User: The target is a PqqD family protein from Polaribacter, possibly one domain of it: MKFFINQHIISSPYSNELMIYDSLLNKYYLIKGNGKEIFTLINEGKSVNEICSSISDLYGNDLIIQKEVMKFIYSMEEKKIIKRE
The starting binder is a nanobody, numbered sequentially along the chain: QVQLVESGGGLVQAGGSLTLSCVASGRTFGLFAMGWFRQAPGKEREFVAAIFVRFGSTNYADSVKGRFTISRDDAKNTVYLQMNSLKPEETAVYYCAAEEYDRPTRGILAFDYWGQGTQVTVSS

Co-folded model of the target and the binder:
Amino acid sequence: MKFFINQHIISSPYSNELMIYDSLLNKYYLIKGNGKEIFTLINEGKSVNEICSSISDLYGNDLIIQKEVMKFIYSMEEKKIIKRE
Amino acid sequence: QVQLVESGGGLVQAGGSLTLSCVASGRTFGLFAMGWFRQAPGKEREFVAAIFVRFGSTNYADSVKGRFTISRDDAKNTVYLQMNSLKPEETAVYYCAAEEYDRPTRGILAFDYWGQGTQVTVSS
């Protein structure tokens, strides 16, 4: 399964984090920590499974990492920042 | 607010196959993951397999990879565990579990809802 970033979403670096601007809602979000890596991998066209594998290789606990990655992706989809292919 | 009911347990010979089912009912809209755990007599409950409801991704304990398959029928809110090449040491009560999206992740055993369990007995 893949997601892509909605066209009305503008992202820019902000310190060591990522600032998201939703131009339709005129809202700002600040993405911290591992969320930045997840967002970057989505922007590179990686699937959910590829994102989970990439993050799990760094931390070694597949189920816990899968839960965290997928809950983050769900949150971004609910906010309309990303959309299912 | 979610009820889980397992079925399909029973007696099977080593090397045999068995399919477990788990039906979820109640407020299932917010379910994030469903999975299977097992507990043998005198042992702690252990993770077997999970499926992530909206994503379809799966995760398996190393001991069952390649032999067990978890799947879901979205229309029926039902999760299946196909168990092949069963071993006597896999004799246990198998529990269905489910987790909601709005709960913090707290570990492998931190699922919100649990079924009553179904007995699987693998004879040598």
Structures and changes in binding alike are predicted here, not measured. The first trial is Phe55Asp/Ser57Leu/Gly107Tyr, with two substitutions in CDR2 and one in CDR3. What do the old residues touch, and how does the variant fare?

Model: The old contacts can't be named, because the starting design has no reliably predicted placement on the target. The calculation disfavors the variant, so the start remains the baseline. The new side chains have no dependable contacts either. Asp55 puts a charge where an aromatic ring was, but nothing in the model shows whether that is the cause.

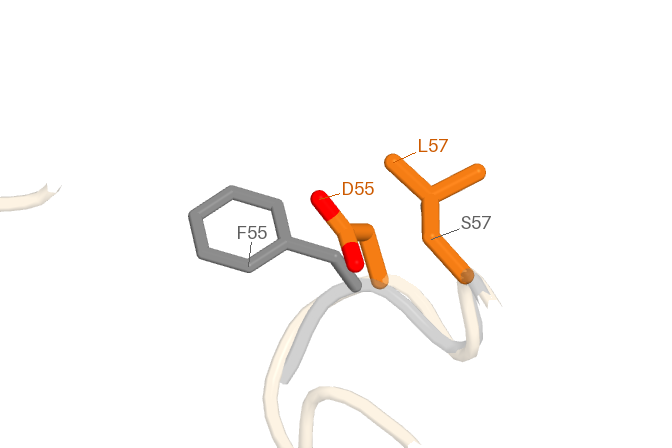
Phe55Asp and Ser57Leu with the old side chains in gray and the new in orange, the old binder laid onto the new pose; target residues would be blue, but none is close enough to be drawn. These views use one predicted model apiece and draw its polar contacts as dashes; the discussion ignores those that don't recur across predictions.

User: Next is Phe52Ile/Arg54Met, both in CDR2. Does trading an aromatic and a cation for two aliphatic-type side chains help?

Model: Phe52 and Arg54 have no trustworthy contacts in the baseline. This trial is also predicted to impair binding, and the start is kept. Ile52 and Met54 gain no reliable placement. Ile is smaller than Phe and not aromatic, which may matter, but the two substitutions can't be separated.

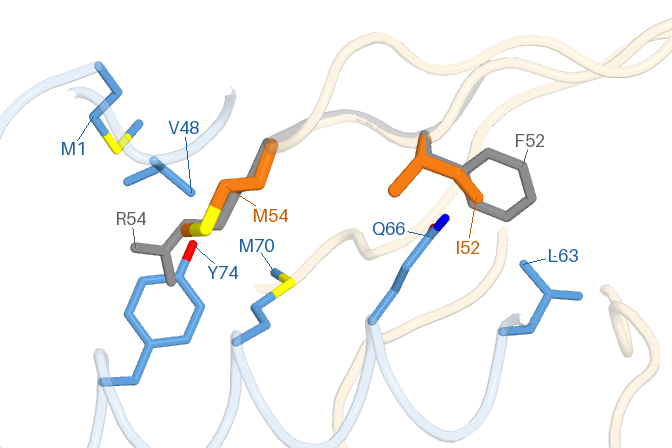
Phe52Ile and Arg54Met, the old binder laid onto the new pose, with target residues including Leu63, Gln66, Met70 and Tyr74.

User: What about CDR3, with Arg103Leu/Gly107Leu/Phe111Trp?

Model: Here too the baseline offers no dependable contacts for the three old residues. The calculation disfavors the trio, and the baseline doesn't change. Leu103, Leu107 and Trp111 all add hydrophobic surface, yet none is confidently placed against the target. The contacts don't explain the result.

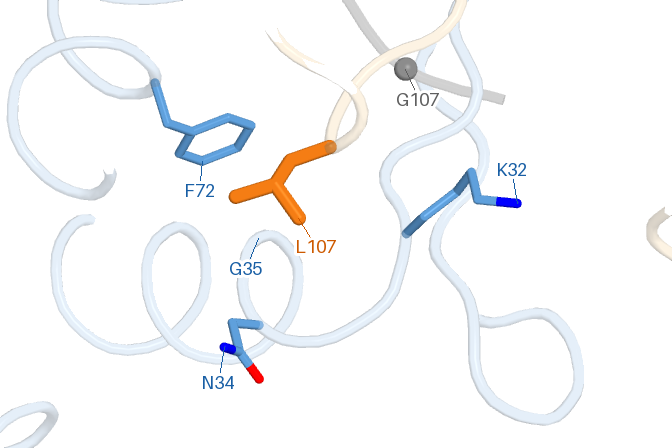
Gly107Leu, the old binder laid onto the new pose, with target residues Lys32, Asn34, Gly35 and Phe72.

User: And Tyr101Met/Arg103Val/Thr105Glu, again all in CDR3?

Model: None of the three old residues has a reliable partner in the baseline. Binding is predicted to be impaired, so this variant is dropped as well. Met101, Val103 and Glu105 have no confident contacts. The trial removes an aromatic ring and a positive charge and adds a negative one, and nothing shows which of these counts.

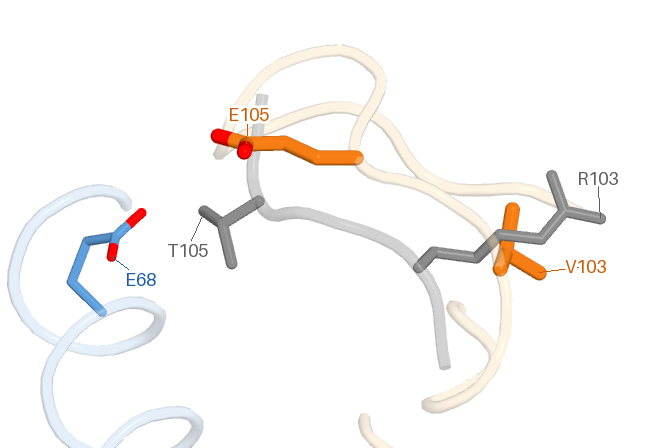
Arg103Val and Thr105Glu, the old binder laid onto the new pose, with target residue Glu68.

User: Ser57Thr/Thr58Ser is a much gentler pair in CDR2. What does it do?

Model: The old Ser57 and Thr58 have no dependable contacts to lose. The calculation sees essentially no difference, and the baseline stays as it is. The new Thr57 and Ser58 aren't confidently placed either. Both substitutions swap one small hydroxyl side chain for another, so a neutral result is plausible.

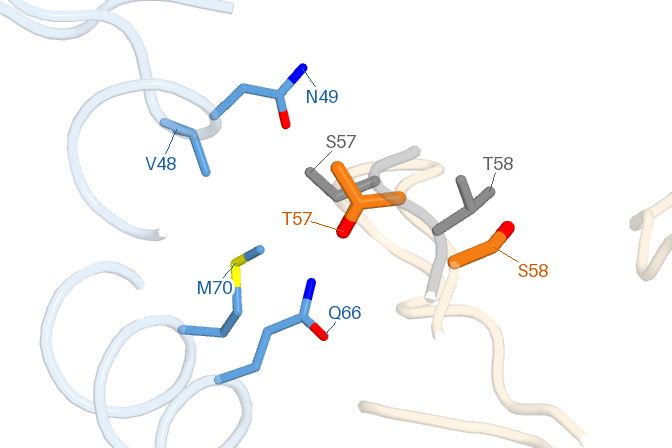
Ser57Thr and Thr58Ser, with target residues Val48, Asn49, Gln66 and Met70.

User: Now Ala33Leu in CDR1 together with Arg103Ser in CDR3.

Model: Ala33 and Arg103 are still without reliable contacts in the baseline. This pair is favored by the calculation and becomes the new baseline. Leu33 now lies against the target's Lys67, while Ser103 makes only slight contact with Lys71. The larger aliphatic side chain may help by covering the carbon chain of Lys67, and removing Arg103 takes a positive charge away from a lysine-bearing surface. The trial can't divide the credit between them.

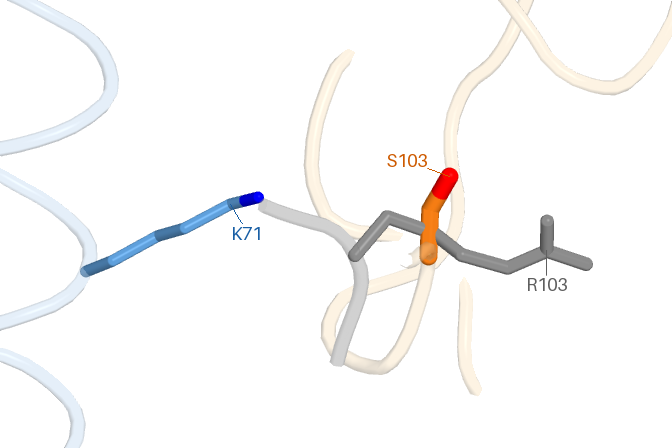
Arg103Ser, with target residue Lys71.

User: From that baseline, Leu33Trp/Ser103Glu enlarges the CDR1 side chain and places an acid near the lysines. Does it go further?

Model: Leu33 rests on target Lys67, and Ser103 only grazes Lys71. The variant is strongly disfavored, and the baseline is kept. Neither Trp33 nor Glu103 has a confident placement. On charge alone, Glu103 should suit Lys71, so the outcome is not a simple matter of electrostatics. Trp33 may be too bulky for its site, though the pairing leaves that open.

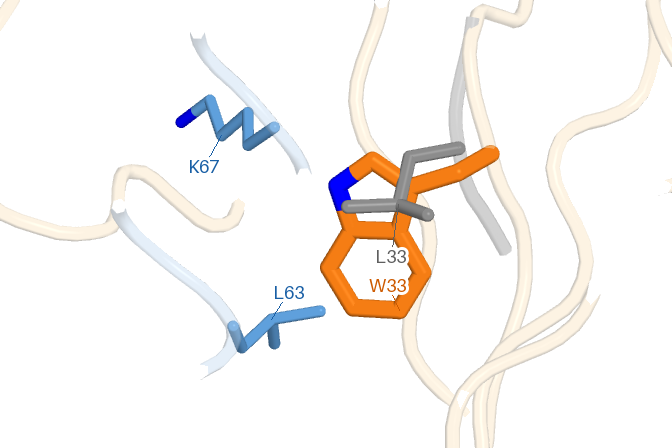
Leu33Trp, with target residues Leu63 and Lys67.

User: Then Phe52Glu/Tyr101Gln, one aromatic lost from CDR2 and one from CDR3?

Model: In the baseline, Phe52 covers the helical target residues Gln66, Lys67 and Met70, and Tyr101 sits against Tyr74. Replacing both is predicted to impair binding severely, so the baseline stands. Glu52 and Gln101 keep no reliable contact. The likely reason is that two polar side chains can't replace the hydrophobic cover that the aromatic rings give Met70 and Tyr74.

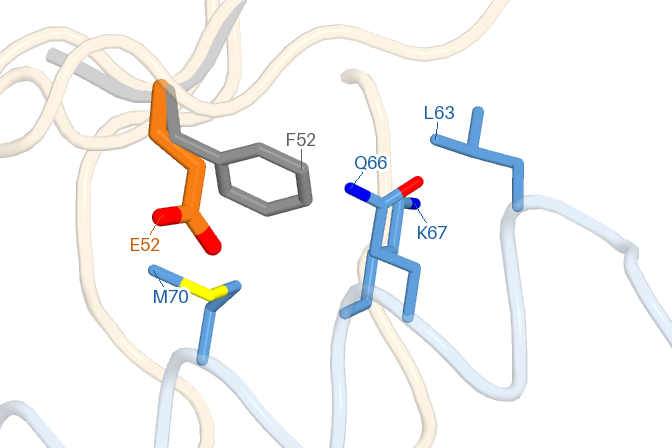
Phe52Glu, the variant laid onto the earlier design's pose, with target residues Leu63, Gln66, Lys67 and Met70.

User: Phe55Tyr/Asn59Tyr makes two tyrosines in CDR2. What happens?

Model: Phe55 lies against the target's Phe3, Met70, Ile73 and Tyr74. Asn59 touches Leu63 and hydrogen-bonds to Gln66. The calculation favors the pair, which is carried forward as the baseline. Tyr55 keeps Phe3, Ile73 and Tyr74, reaches Met1, and gains a hydrogen bond to Glu77. Tyr59 spreads over Asn61, Asp62, Leu63 and Gln66. Nearby, Arg54 forms a salt bridge with Glu77 but loses its backbone hydrogen bond to Arg84. Tyrosine probably suits this mixed surface because it offers both a ring and a hydroxyl, though the two substitutions aren't tested apart.

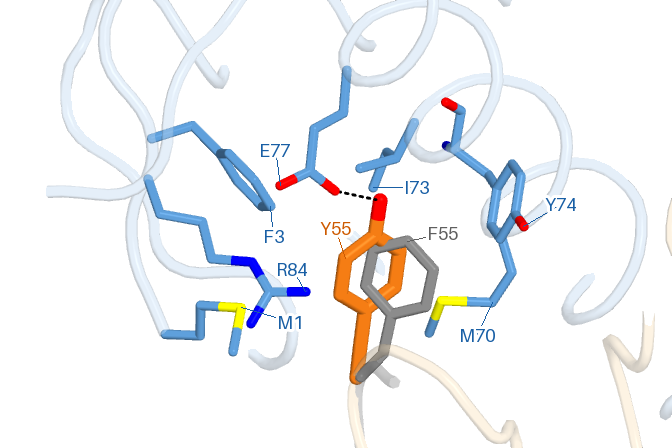
Phe55Tyr, with target residues including Phe3, Ile73, Tyr74 and Glu77.

User: Phe32Asp/Tyr55Ile/Gly107Glu changes all three CDRs. How does it compare?

Model: Phe32, in CDR1, contacts target residues Lys67, Met70 and Lys71. Tyr55 has the contacts just described, and Gly107 lightly meets Ile64 and Lys67. The variant is heavily disfavored and goes no further. None of the new residues is confidently placed. Ile55 cannot make the side-chain hydrogen bond to Glu77, and Asp32 gives up an aromatic ring beside Met70. Either may contribute, even though acids could in principle suit the nearby lysines.

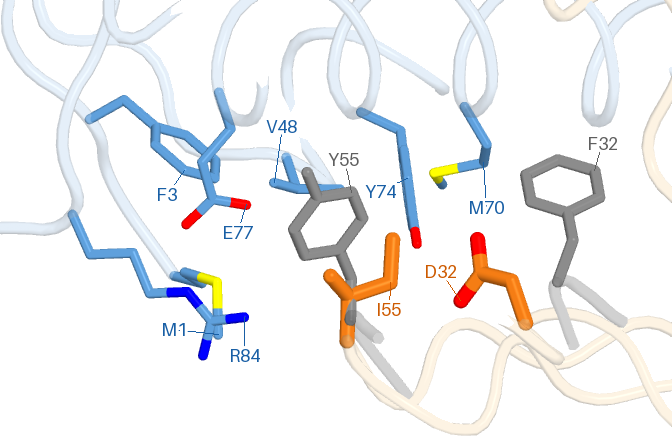
Phe32Asp and Tyr55Ile, the variant laid onto the earlier design's pose, with target residues including Phe3, Met70, Tyr74 and Glu77.

User: Arg54Gly/Ile108Val trims one side chain in CDR2 and one in CDR3. Is that tolerated?

Model: Arg54 hydrogen-bonds to target Tyr74 and lies along it, forms salt bridges with Glu77 and Glu78, and sits close to the like-charged Arg84. Ile108 touches Leu63. The trial is predicted to impair binding, and the baseline remains. Gly54 offers only a backbone hydrogen bond to Arg84, and Val108 a backbone hydrogen bond to Lys67. Tyr55 picks up Met70 but leaves Met1 and Ile73. Losing the salt bridges is a plausible cost.

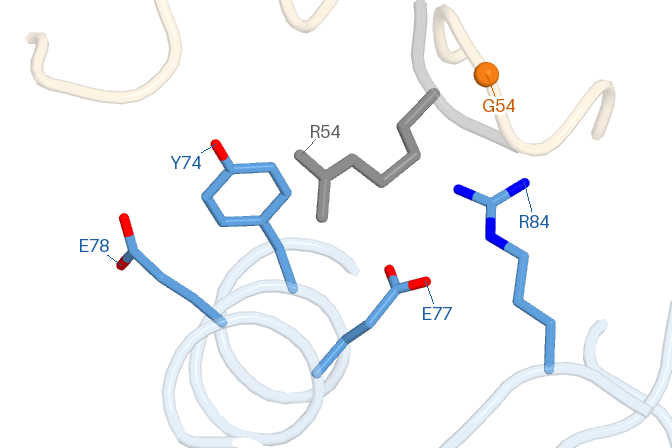
Arg54Gly, with target residues Tyr74, Glu77, Glu78 and Arg84.

User: What if Ile108Val comes with Tyr59Asn instead?

Model: Tyr59 covers target residues Asn61, Asp62, Leu63 and Gln66, and Ile108 touches Leu63. The calculation puts this variant level with the baseline, which is therefore retained. Asn59 hydrogen-bonds to Asn61 and Gln66 and still touches Leu63, while Val108 moves to Ile64. The polar side chain may make up in hydrogen bonds what it loses in contact area.

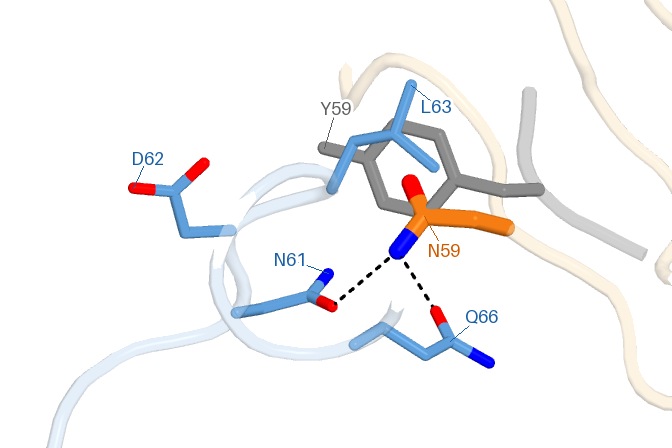
Tyr59Asn, with target residues Asn61, Asp62, Leu63 and Gln66.

User: Leu33Phe/Tyr101His puts a different aromatic at 33 and a smaller ring at 101. Does that hold up?

Model: Leu33 contacts target Lys67, and Tyr101 lies against Lys71 and Tyr74. The pair is strongly disfavored, leaving the baseline in place. Neither Phe33 nor His101 has a dependable placement. Position 33 may have little room for a ring, which would fit the earlier Trp33 result as well, but His101 could equally be at fault.

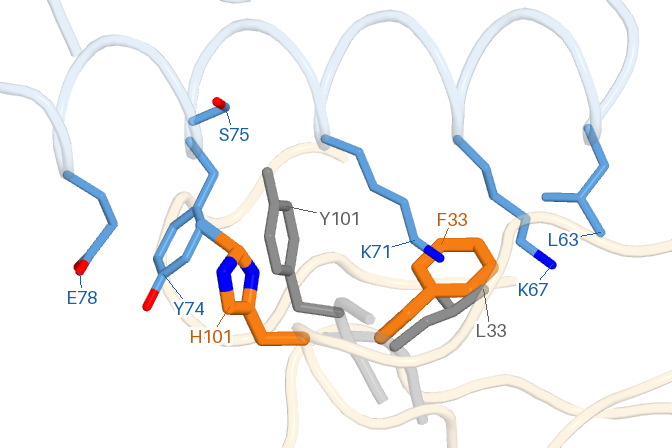
Leu33Phe and Tyr101His, with target residues including Lys67, Lys71 and Tyr74.

User: Arg54Gly returns, now with Gly107Ser in CDR3. Does the partner matter?

Model: Arg54 has its contacts with Tyr74, Glu77 and Glu78, and Gly107 makes light contact with Ile64 and Lys67. Binding is predicted to be greatly impaired, and the baseline holds. Gly54 and Ser107 are both without a reliable placement. Arg54Gly did less damage alongside Ile108Val, so Ser107 is a suspect. Glycine may be needed there because any side chain takes up space, but this is only an inference.

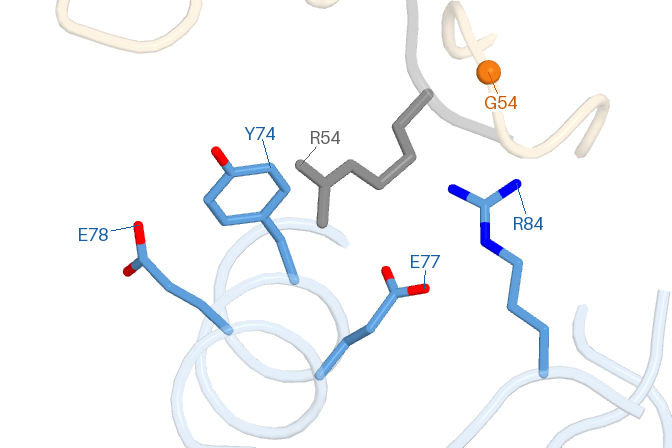
Arg54Gly in the variant that also carries Gly107Ser, with target residues Tyr74, Glu77, Glu78 and Arg84.

User: And Tyr59Asn with Tyr101Val?

Model: Tyr59 covers the Asn61 to Leu63 stretch and Gln66, and Tyr101 touches Lys71 and Tyr74. The calculation disfavors this pair, so it isn't adopted. Asn59 again hydrogen-bonds to Asn61 and Gln66 and touches Leu63 and Gln66, but Val101 reaches only Tyr74. Thr105 gains a hydrogen bond to Lys67, and Tyr55 exchanges Ile73 for Met70. Since Asn59 was neutral beside Val108, the smaller, non-aromatic Val101 is the likelier weakness.

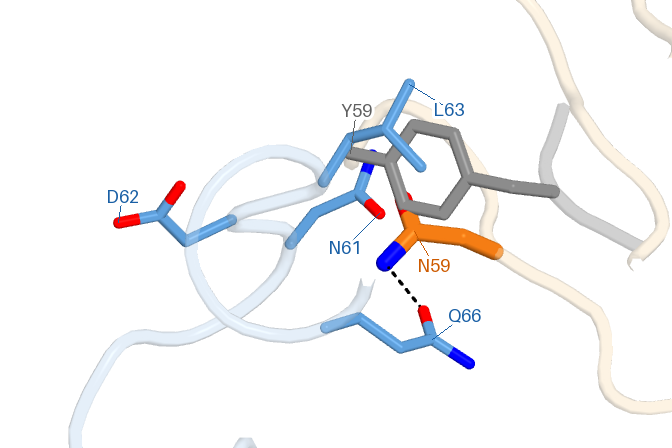
Tyr59Asn in the variant that also carries Tyr101Val, with target residues Asn61, Asp62, Leu63 and Gln66.

User: Arg54Ser/Tyr101Phe keeps a ring at 101. Is that enough?

Model: Arg54 holds its salt bridges to Glu77 and Glu78, and Tyr101 rests on Lys71 and Tyr74. The variant is predicted to impair binding, and the baseline is unchanged. Phe101 keeps both of Tyr101's neighbors. Ser54 makes only faint contact with Met1, Tyr74 and Arg84, although Ser57 gains a hydrogen bond to Asn49. The uncharged Ser54 cannot replace the salt bridges, which may be the reason.

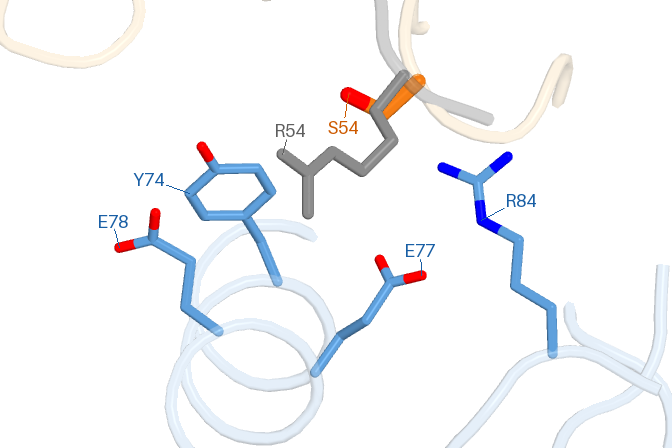
Arg54Ser, with target residues Tyr74, Glu77, Glu78 and Arg84.

User: Now Arg54Gly/Ser57Val/Ile108Val, which is the earlier glycine and valine pair with Ser57Val added.

Model: Arg54 and Ile108 have the contacts already given, and Ser57 makes slight contact with target residues Val48, Asn49 and Met70. The calculation strongly favors the trio, which becomes the baseline. Val57 now sits firmly against Val48 and Met70. Gly54 makes a backbone hydrogen bond to Arg84, Val108 stays on Leu63, and Phe32 shifts from Lys67 to Tyr74. The same variant without Val57 was disfavored, so in this setting Ser57Val makes the difference. A hydrophobic side chain facing Val48 and Met70 is the likely reason, and it appears to outweigh the lost salt bridges.

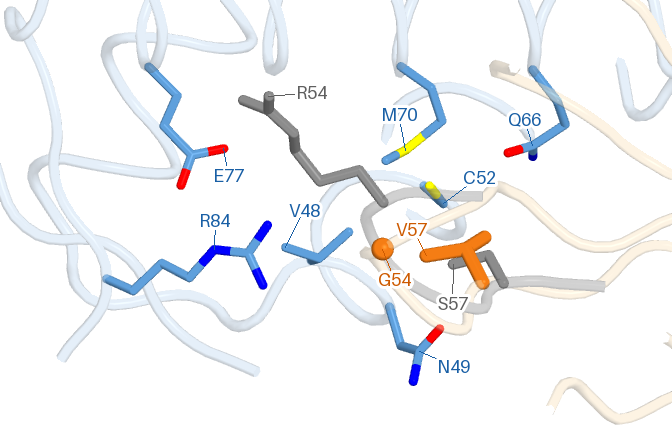
Arg54Gly and Ser57Val, with target residues including Val48, Met70, Glu77 and Arg84.

User: With Val57 in place, Gly54Arg/Tyr101Pro/Thr105Ser restores the arginine and changes two CDR3 residues. Is it an advance?

Model: Gly54 makes its backbone hydrogen bond to target Arg84, Tyr101 touches Lys71 and Tyr74, and Thr105 lightly meets Lys67 and Lys71. The trial is disfavored, and the baseline stays. Arg54 does recover salt bridges with Glu77 and Glu78, again close to Arg84, and Ser105 contacts Lys67 and hydrogen-bonds to Lys71. Pro101, however, keeps only Tyr74. Losing the aromatic ring over Lys71 may cost more than the regained charges give back, but the three substitutions aren't separated.

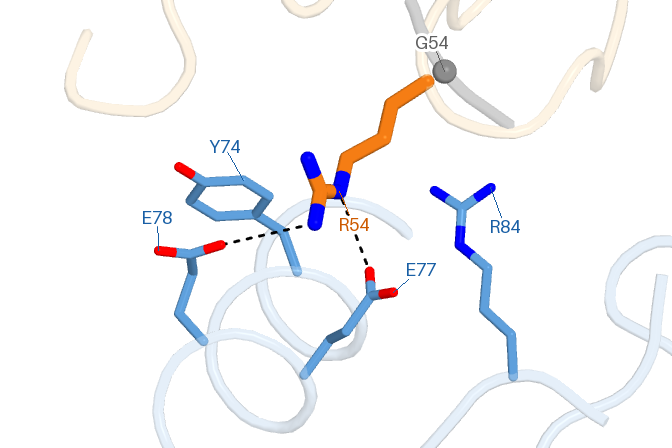
Gly54Arg, with target residues Tyr74, Glu77, Glu78 and Arg84.

User: Which design is best overall, then?

Model: It is the variant with Gly54, Val57 and Val108, built on the earlier Leu33, Ser103, Tyr55 and Tyr59. It is predicted to be far better than the start, and its modelled interface is held with moderate confidence.
The best design: QVQLVESGGGLVQAGGSLTLSCVASGRTFGLFLMGWFRQAPGKEREFVAAIFVGYGVTYYADSVKGRFTISRDDAKNTVYLQMNSLKPEETAVYYCAAEEYDSPTRGVLAFDYWGQGTQVTVSS

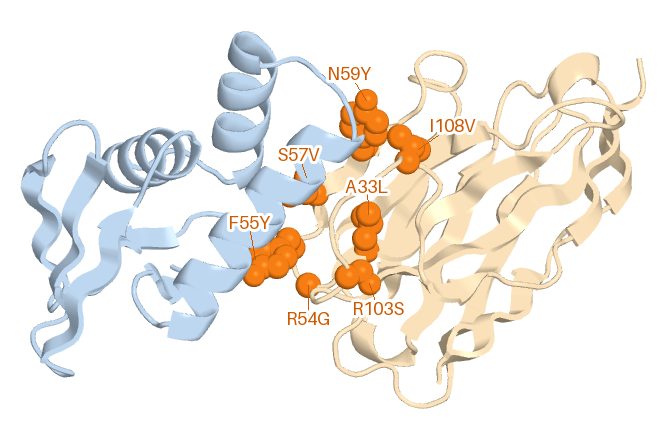
The whole final complex, with the target in pale blue, the binder in pale orange, and the side chains that differ from the start as orange spheres.

User: What does this target want from a binder?

Model: The predictions favor a largely hydrophobic and aromatic surface laid across the target's helices, with a few polar contacts at its edges. CDR2 carries much of it. Phe52 covers Gln66, Lys67 and Met70, and both Ile and Glu there were disfavored, each in company. Position 55 suits tyrosine, which combines ring contacts to Phe3, Met70 and Tyr74 with a hydrogen bond to Glu77. Position 57 wants a compact hydrophobic side chain against Val48 and Met70. Valine there is the best-supported single lesson, though Leu57 failed in a different setting.

Position 59 is more forgiving: Tyr offers broad contact and Asn offers hydrogen bonds. At 54, salt bridges to Glu77 and Glu78 look attractive, but the best design does without them.

In CDR1, Phe32 lies over Met70, Lys71 and Tyr74, while Leu33 fits against Lys67, and the larger Trp and Phe at 33 are best avoided. In CDR3, Tyr101 belongs on Lys71 and Tyr74. No replacement there was favored, although even Phe101, which kept the contacts, was tested only alongside another change. Glu99 pairs with Lys67 in a salt bridge, and Val108 and Phe111 meet Leu63, as does Phe47 from the framework.

Gly107 is best left alone, since Tyr, Leu, Glu and Ser all appeared in disfavored variants, never by themselves. The broader caution is against giving up the central hydrophobic cover for polar or charged side chains, even where a nearby lysine seems to invite an acid.